# Editing a minibinder against a maleylpyruvate isomerase family enzyme

The target is a maleylpyruvate isomerase family mycothiol-dependent enzyme from an Acidimicrobiia bacterium.

Target sequence: MEPGEYLSALRADGTAVLEAGRKGLHPDVPSTPGWTVRDVIAHLGQVHREKAHIVRESLLDEPPGRPEAPSDDELLEWFADGLHDLIGALSVADPHTKVHTWHDPDQSVGFWIRRMAHETLIHRVDAELGHGSHGPVDPILAADGVDEILDVFMSGHPPWAEVNRSSVVVELRCEGKSWRLRLLSWSGTSPRSGRAFEDEAGFEFERDDAEPNAVIRGSGDAMNLFLWGRGSADGLTVEGHPSVLLYLRDLAAESTG

Starting binder sequence: MNLKDFDPDDPEDRAEFELFFGEPAHAKRQARIALIRERNLDGLVGWLRLDAAYDPSLVDRAD

This is the structural model for those sequences.
Amino acid sequence: MEPGEYLSALRADGTAVLEAGRKGLHPDVPSTPGWTVRDVIAHLGQVHREKAHIVRESLLDEPPGRPEAPSDDELLEWFADGLHDLIGALSVADPHTKVHTWHDPDQSVGFWIRRMAHETLIHRVDAELGHGSHGPVDPILAADGVDEILDVFMSGHPPWAEVNRSSVVVELRCEGKSWRLRLLSWSGTSPRSGRAFEDEAGFEFERDDAEPNAVIRGSGDAMNLFLWGRGSADGLTVEGHPSVLLYLRDLAAESTG
Amino acid sequence: MNLKDFDPDDPEDRAEFELFFGEPAHAKRQARIALIRERNLDGLVGWLRLDAAYDPSLVDRAD
Repeated sequence: MEPGEYLSALRADGTAVLEAGRKGLHPDVPSTPGWTVRDVIAHLGQVHREKAHIVRESLLDEPPGRPEAPSDDELLEWFADGLHDLIGALSVADPHTKVHTWHDPDQSVGFWIRRMAHETLIHRVDAELGHGSHGPVDPILAADGVDEILDVFMSGHPPWAEVNRSSVVVELRCEGKSWRLRLLSWSGTSPRSGRAFEDEAGFEFERDDAEPNAVIRGSGDAMNLFLWGRGSADGLTVEGHPSVLLYLRDLAAESTG
Repeated sequence: MNLKDFDPDDPEDRAEFELFFGEPAHAKRQARIALIRERNLDGLVGWLRLDAAYDPSLVDRAD
């Protein structure tokens, strides 16, 4: 997707978050246990302002911290201002400009443009679920979100790990896109924590035309929300080993919190 | 579409199936997920998040 398409989505979904806040701040959000609508909005506003700061100042190192959210009486104006600030910073910056990200392969403003569109989409769903149901999720944007969660959050293994690549291939399909995942396990001792890991779940993208053991199909929105733990498997169909859904749900939850 | 069959008579296929899809594997991942959520490890991804669950000094990265 192009930067302008991400920014349009960011604006629309951020506005929808604001509308959910106007309906009330106190409902519990079922998709984020322990959080109210207020907590979702405060979190998202802190993230927006932190990334606006990184982009505006072209920071190359870890940010100094997140601003504190204000009292409930000021929260929605503060959120709206922070959203406007983020959109402004992202829209004037060159997407190729180098800035700090926590994703080593992509140290650019373009990373934050995509990441903020998807962060805001998922928390829009959360805020709306606080009021009983969420509005429609664009399947095309959501299919980009499937690529993001698979590539940025779920794939790979530590460079220090011993990797066992399996014979198991799983394919996901939505919105004319497909991903082939070769399942792997990894083991080793972290040089940072000293912790030993054994047979940890992972995958790499399969580049060869290997036959899959399972194919998962659905709309982009059903698949993206399933992986993010905000939707059930009801909108998905599986050919082959149905246990692949539980594997992916577990790995996605482990990889995203 | 052609699907590759899992062969229950092949010990390597059985071992791979148990490794990824067995109840012990699921239980292990659920325990890790619970630990990660207890630690509130925002801004980390994949194996970095798993490593940081045991070393809180790694958690200061924002999403």

All structures and binding effects described here are computed predictions, and none has been measured.

## The faces of helices 2 and 3

The first variant carries K28N, in the binder's helix 2, and comes out far behind the starting design in the prediction. K28 forms a salt bridge with target E200 and a hydrogen bond to the backbone of target E198. Asparagine is shorter and uncharged, so it probably cannot do the same job, though the variant cannot be placed reliably enough to check. The starting design remains the parent sequence, on which the next edits are made.

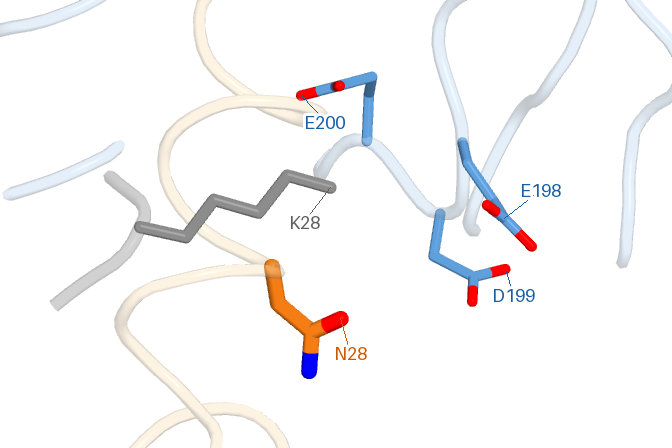
K28N laid onto the earlier pose, with the old side chain in gray, the new one in orange, and target E198, D199 and E200 in blue. Each close-up shows one of several predicted models, with close polar atoms joined by dashes; the description keeps to bonds found in a majority of the models.

With W47M/D51L, in helix 3, the modelled interaction gets much weaker. Binder W47 lies against target H157, P158, P159 and W186, while D51 hydrogen-bonds to target S190 and S193. This variant also lacks a trustworthy pose. Losing either the broad ring or the hydrogen-bonding carboxylate could be responsible, and neither edit is kept.

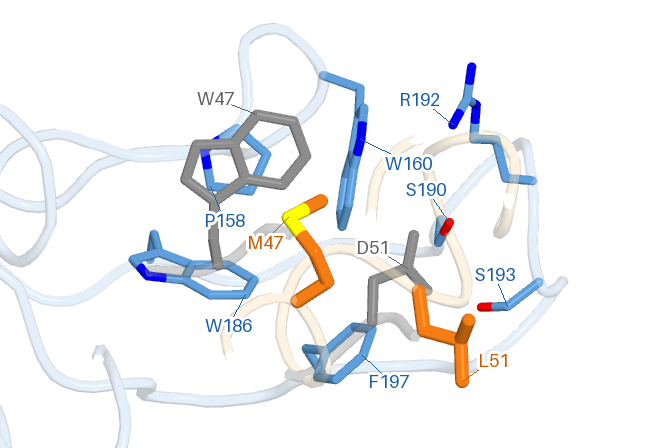
W47M/D51L laid onto the earlier pose, near target P158, W186, S190 and S193.

D51E/Y54L, in the same helix, is predicted to be harmless. Glutamate retains the hydrogen bonds to target S190 and S193. Leucine rests against target R195 and F197 as the tyrosine does, and adds a backbone hydrogen bond to R195. Preserving this chemistry seems to be enough, even though binder M1 and F21 lose some packing. With no gain, the parent sequence stays as it is.

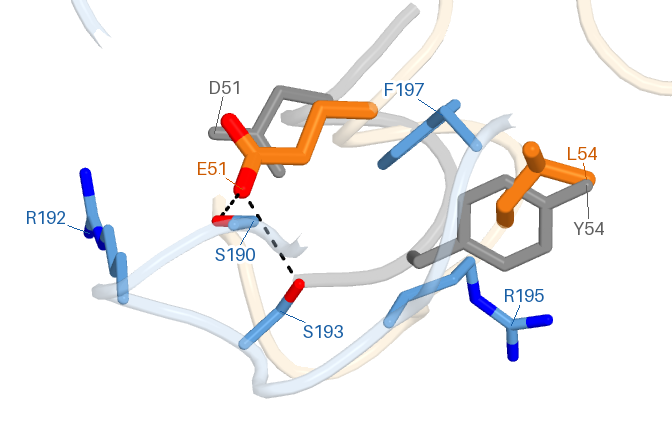
D51E/Y54L with target S190, S193, R195 and F197.

H26Y/D42E comes out behind in the prediction and is dropped. In helix 2, H26 contacts target L246 and hydrogen-bonds to target D250, whereas the bulkier tyrosine only grazes D250. Loop residue 42 goes from no steady contact to brushing target W35, H43 and T256. Binder K4 also loses its contacts with target E211, P212 and N213, so the cost may be partly local and partly distant.

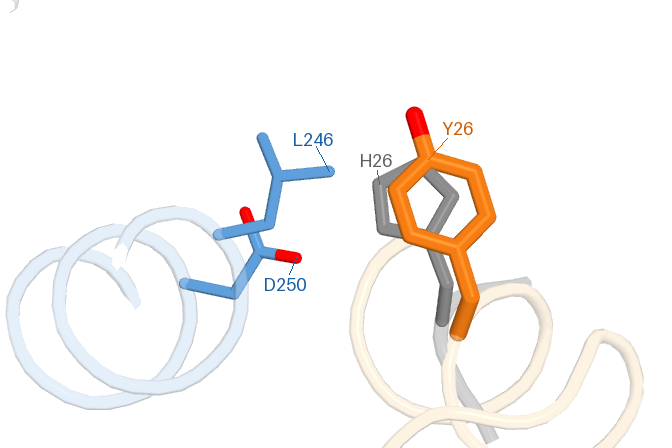
H26Y beside target L246 and D250.

## The tail and positions along the helices

The variant D13E/R61Y, with edits in helix 1 and the C-terminal tail, comes out ahead in the prediction. D13 only skims target S167, and R61 forms a salt bridge with target E62, but neither replacement holds a steady contact. A salt bridge appears elsewhere, between binder D42 and target R66, and may contribute; the edited residues' own contacts do not explain the gain. Both edits enter the parent sequence.

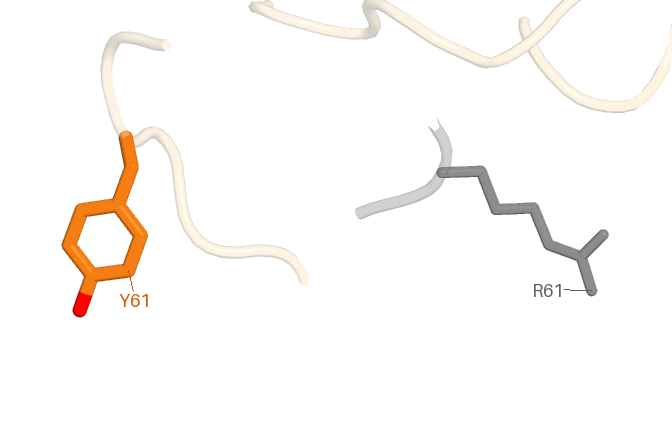
R61Y, with the old binder laid onto the new pose and no target residue near enough to draw.

The modelled interaction gets stronger with P24A/L48A, and both edits are carried forward. These positions, in helices 2 and 3, have no lasting target contact before or after, and binder R29 loses its contact with target A201. The contacts therefore offer no explanation. Alanine suits helices, so an effect on the binder's own fold is possible.

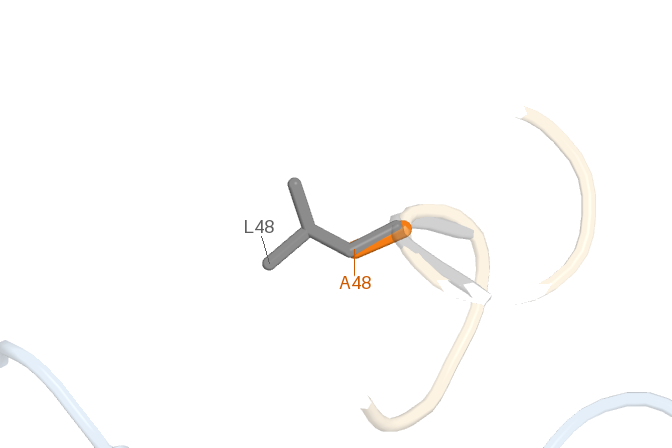
L48A, with no target residue close enough to show.

D51R/Y54Q, in helix 3, is predicted to be very harmful and is discarded. Arginine gives up the hydrogen bonds to target S190 and S193. Glutamine leaves target R195 and F197 and merely brushes target H157 and P158 as the binder shifts. Placing a positive charge near target R192 and R195 could drive that movement, although the lost ring may also matter.

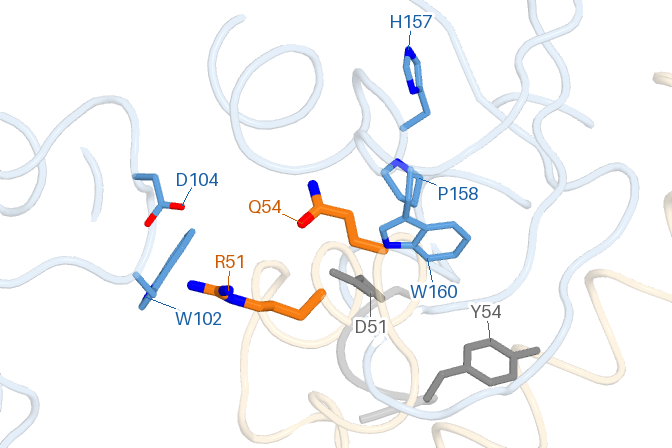
D51R/Y54Q, with the old binder laid onto the new pose near target W102, H157, P158 and W160.

Y61R restores the tail's original arginine and comes out level in the prediction. Neither residue engages the target steadily here. This suggests that the tyrosine matters little in the current design, although it does not prove that D13E produced the earlier gain. The parent sequence keeps Y61.

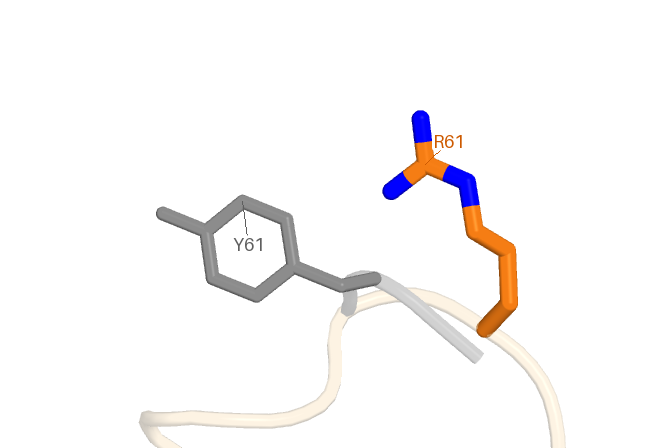
Y61R, with the old binder laid onto the new pose and no target residue within drawing range.

## The middle of helix 2 and the loop into helix 3

R29V/R32K, in helix 2, falls far behind in the prediction and is not kept. Valine still touches target D250 but cannot form the salt bridge that R29 makes with it. Lysine preserves position 32's salt bridge to target E200 and adds one to target E254. Binder G46 also loses its backbone hydrogen bond with target F153. The missing charge at position 29 is a plausible cause, but the paired edits leave this unproven.

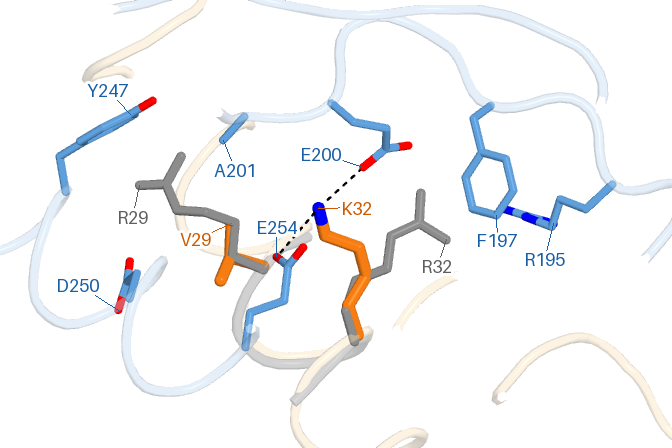
R29V/R32K among target E200, Y247, D250 and E254.

With L44E/L50P, the modelled interaction gets weaker, so the parent sequence stands. Loop residue 44 trades a glancing contact with target R192 for a salt bridge to target K51 and contacts with target W102 and W112. In helix 3, however, position 50 leaves target W186 and F197 for W102, and the pose shifts. Binder V45 loses its packing too. Proline may distort the helix, and the new contacts apparently do not repay those displaced.

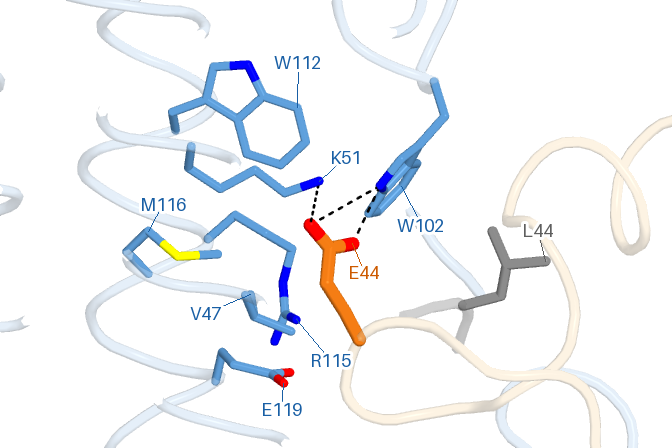
L44E, with the old binder laid onto the new pose near target K51, W102 and W112.

## Helix 1 and accompanying sites

E16Q/D42S is predicted to be harmless, but brings no gain and is not adopted. In helix 1, E16 hydrogen-bonds to the side chain and backbone of target S167, while glutamine only skims that stretch. Serine at loop position 42 gives up the salt bridge to target R66. These polar contacts appear dispensable, which also casts doubt on that bridge as the reason for the D13E/R61Y gain.

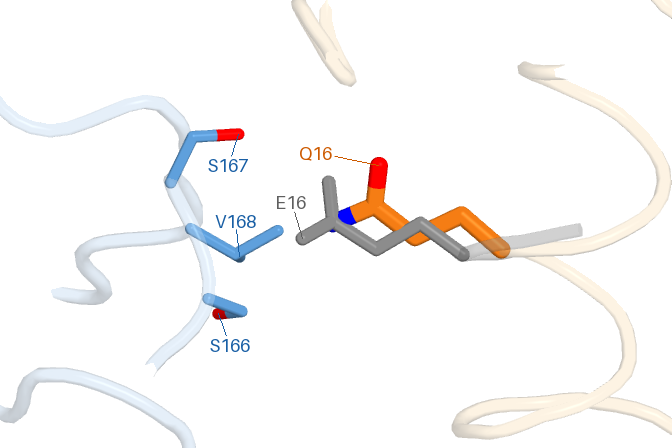
E16Q next to target S166, S167 and V168.

F20Y/L58G comes out behind in the prediction and is set aside. In helix 1, F20 nestles against target S166, L183, L184 and Y247. Tyrosine keeps these contacts and adds hydrogen bonds to the backbone of target N164 and S185, while glycine in the tail loses a faint contact with target R192. The contacts do not readily explain the result. Burying a hydroxyl or loosening the tail could each carry a cost.

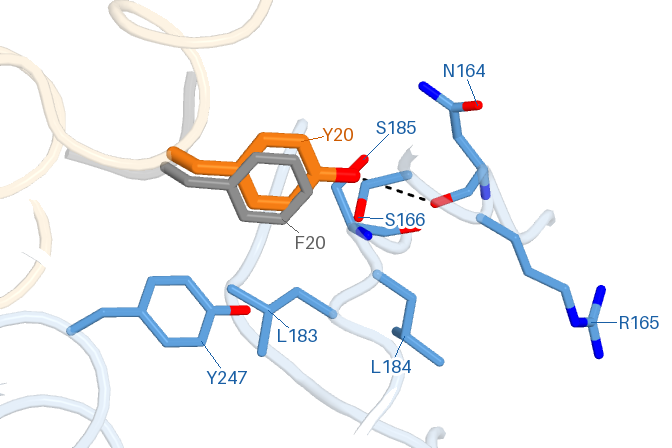
F20Y surrounded by target N164, S166, L183, S185 and Y247.

The variant L19E/R29E, spanning helices 1 and 2, is predicted to be harmful. L19 rests against target D199; glutamate gains a hydrogen bond to target S185 but puts a negative charge beside that aspartate. At position 29, the salt bridge to target D250 disappears and the new carboxylate sits near target E200 and E254. Repulsion from this acidic surface is a likely cause at either site, and neither edit is retained.

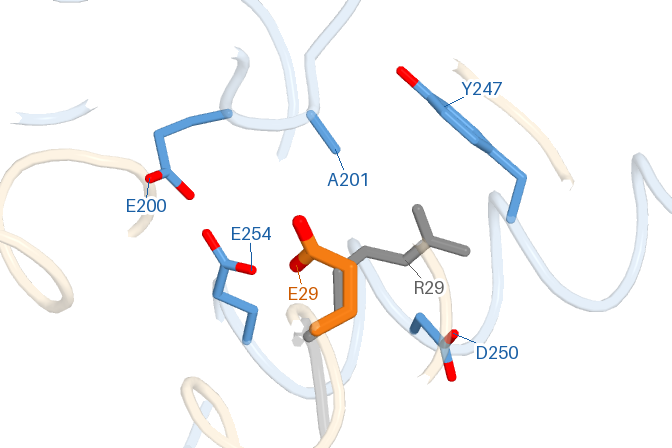
R29E facing target E200, D250 and E254.

## The target's acidic patch and the surface around helix 3

R32S, in helix 2, is predicted to be helpful and joins the parent sequence. R32 forms a salt bridge with target E200 but also lies near the positive charge of target R195. Serine has neither interaction and only grazes target E254. Relief from repulsion or crowding may outweigh the lost bridge, particularly since binder K28 already pairs with E200.

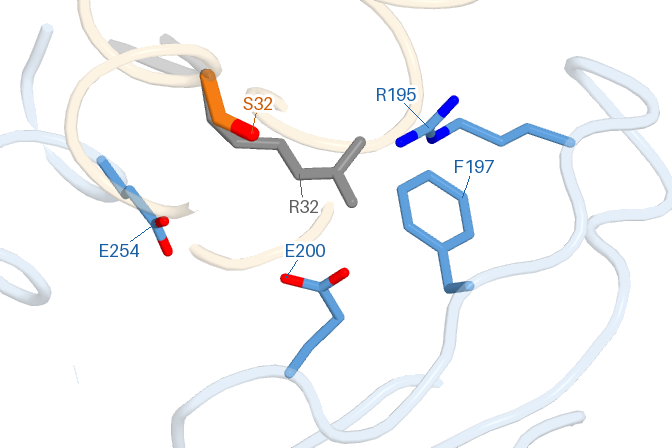
R32S with target R195, F197, E200 and E254.

The modelled interaction gets weaker with G46R/L58M, which is dropped. Just before helix 3, G46 makes backbone-to-backbone hydrogen bonds with target F153 and S255. Arginine replaces these with packing against target L251, E254 and S255, and neighboring binder V45 loses target W102 and F153. In the tail, methionine makes fuller contact with target R192 than leucine does. Glycine probably lets the loop approach closely, though its role is not isolated here.

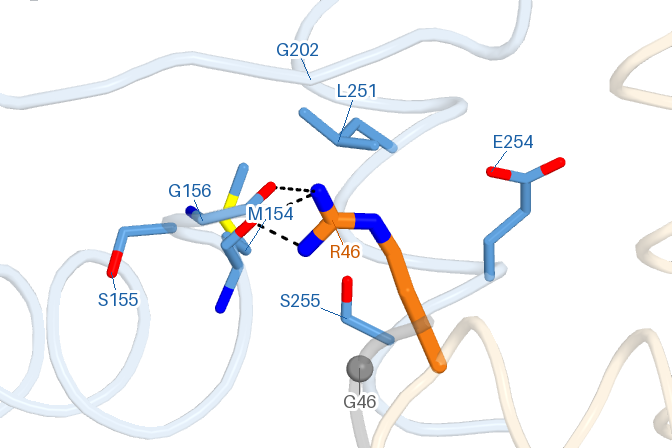
G46R near target G156, L251, E254 and S255.

K28L, in helix 2, comes out far behind in the prediction and is not carried forward. Leucine loses the salt bridge to target E200 and the hydrogen bond to the backbone of target E198, and finds no steady substitute. Binder R29 loses its salt bridge to target D250 as well. Together with K28N, this suggests that the site needs lysine's reach and positive charge.

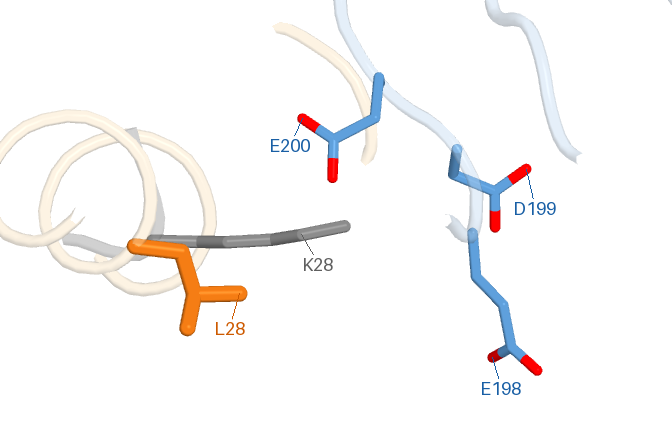
K28L opposite target E198, D199 and E200.

D51Y, in helix 3, is predicted to be very harmful, so the aspartate stays. Tyrosine still hydrogen-bonds to target S190 and adds packing against target W160, but loses the bond to target S193 and the contact with target R192. Binder L50 also comes away from target F197. Of the variants at position 51, only the one with glutamate holds level, which points to a preference for a carboxylate between these serines and near the target's arginines.

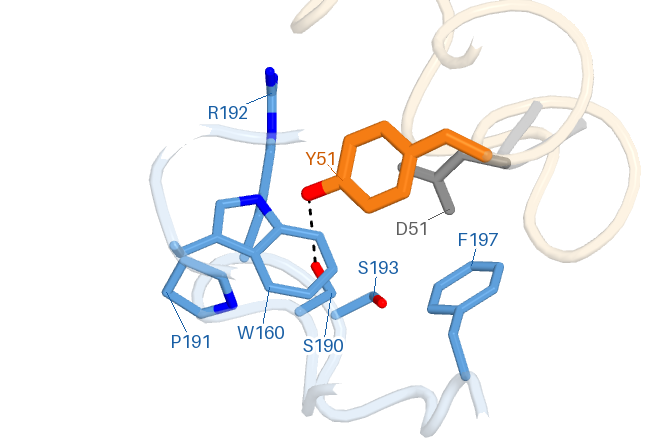
D51Y with target W160, S190, R192, S193 and F197.

With G43A/L50M, the modelled interaction gets weaker, and the parent sequence is unchanged. Loop position 43 brushes target W102 either way, and methionine in helix 3 meets target W186, F197 and E200 just as leucine does. The contacts leave this loss unexplained. Alanine may restrict the loop, or the more flexible methionine may fit less well.

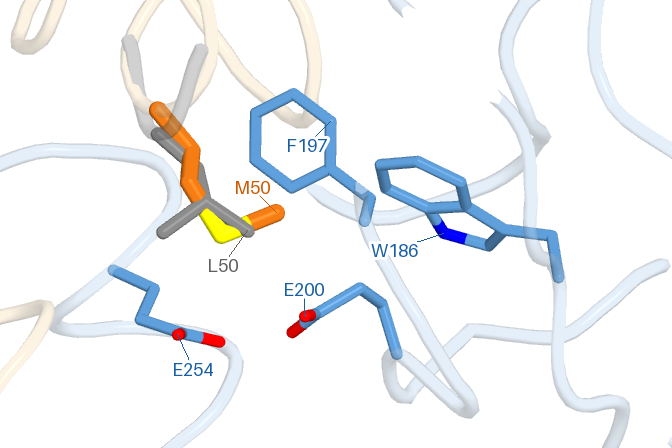
L50M against target W186, F197, E200 and E254.

## The whole interface

The best design carries D13E/P24A/R32S/L48A/R61Y. It comes out far ahead of the starting design in the prediction, and its interface is modelled with confidence.

Final binder sequence: MNLKDFDPDDPEERAEFELFFGEAAHAKRQASIALIRERNLDGLVGWARLDAAYDPSLVDYAD

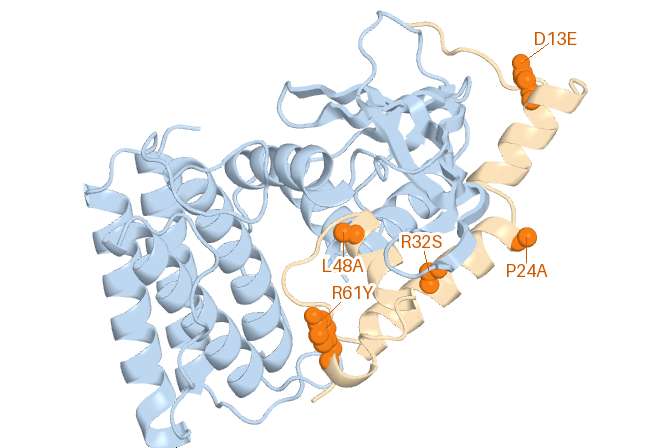
The final complex, with the target in pale blue, the binder in pale orange and the side chains that differ from the start as orange spheres.

The predicted gains come from edits that end up with little or no target contact, while the central contacts are preserved. Single edits give the clearest guidance: the predictions favor a long, positive side chain at binder position 28 for target E200, a carboxylate at 51 for target S190 and S193, and serine over arginine at 32.

Paired edits suggest, less firmly, keeping binder H26 and R29 for target D250, G46 for backbone pairing with target F153 and S255, and W47 against target H157 to P159. They likewise support binder F20 against target L183 and Y247, and L50 against target W186 and F197. Binder position 54 appears to accept tyrosine or leucine. Binder F21, I33 and V45 supply further hydrophobic contact in the model, but no variant tests them.

The predictions favor avoiding a neutral residue at binder position 28, a bulky or positive one at 51, and new negative charges facing target D199, E200, D250 and E254. They also favor leaving the loop into helix 3 undisturbed and keeping proline out of that helix, even when a variant offers extra contacts in return.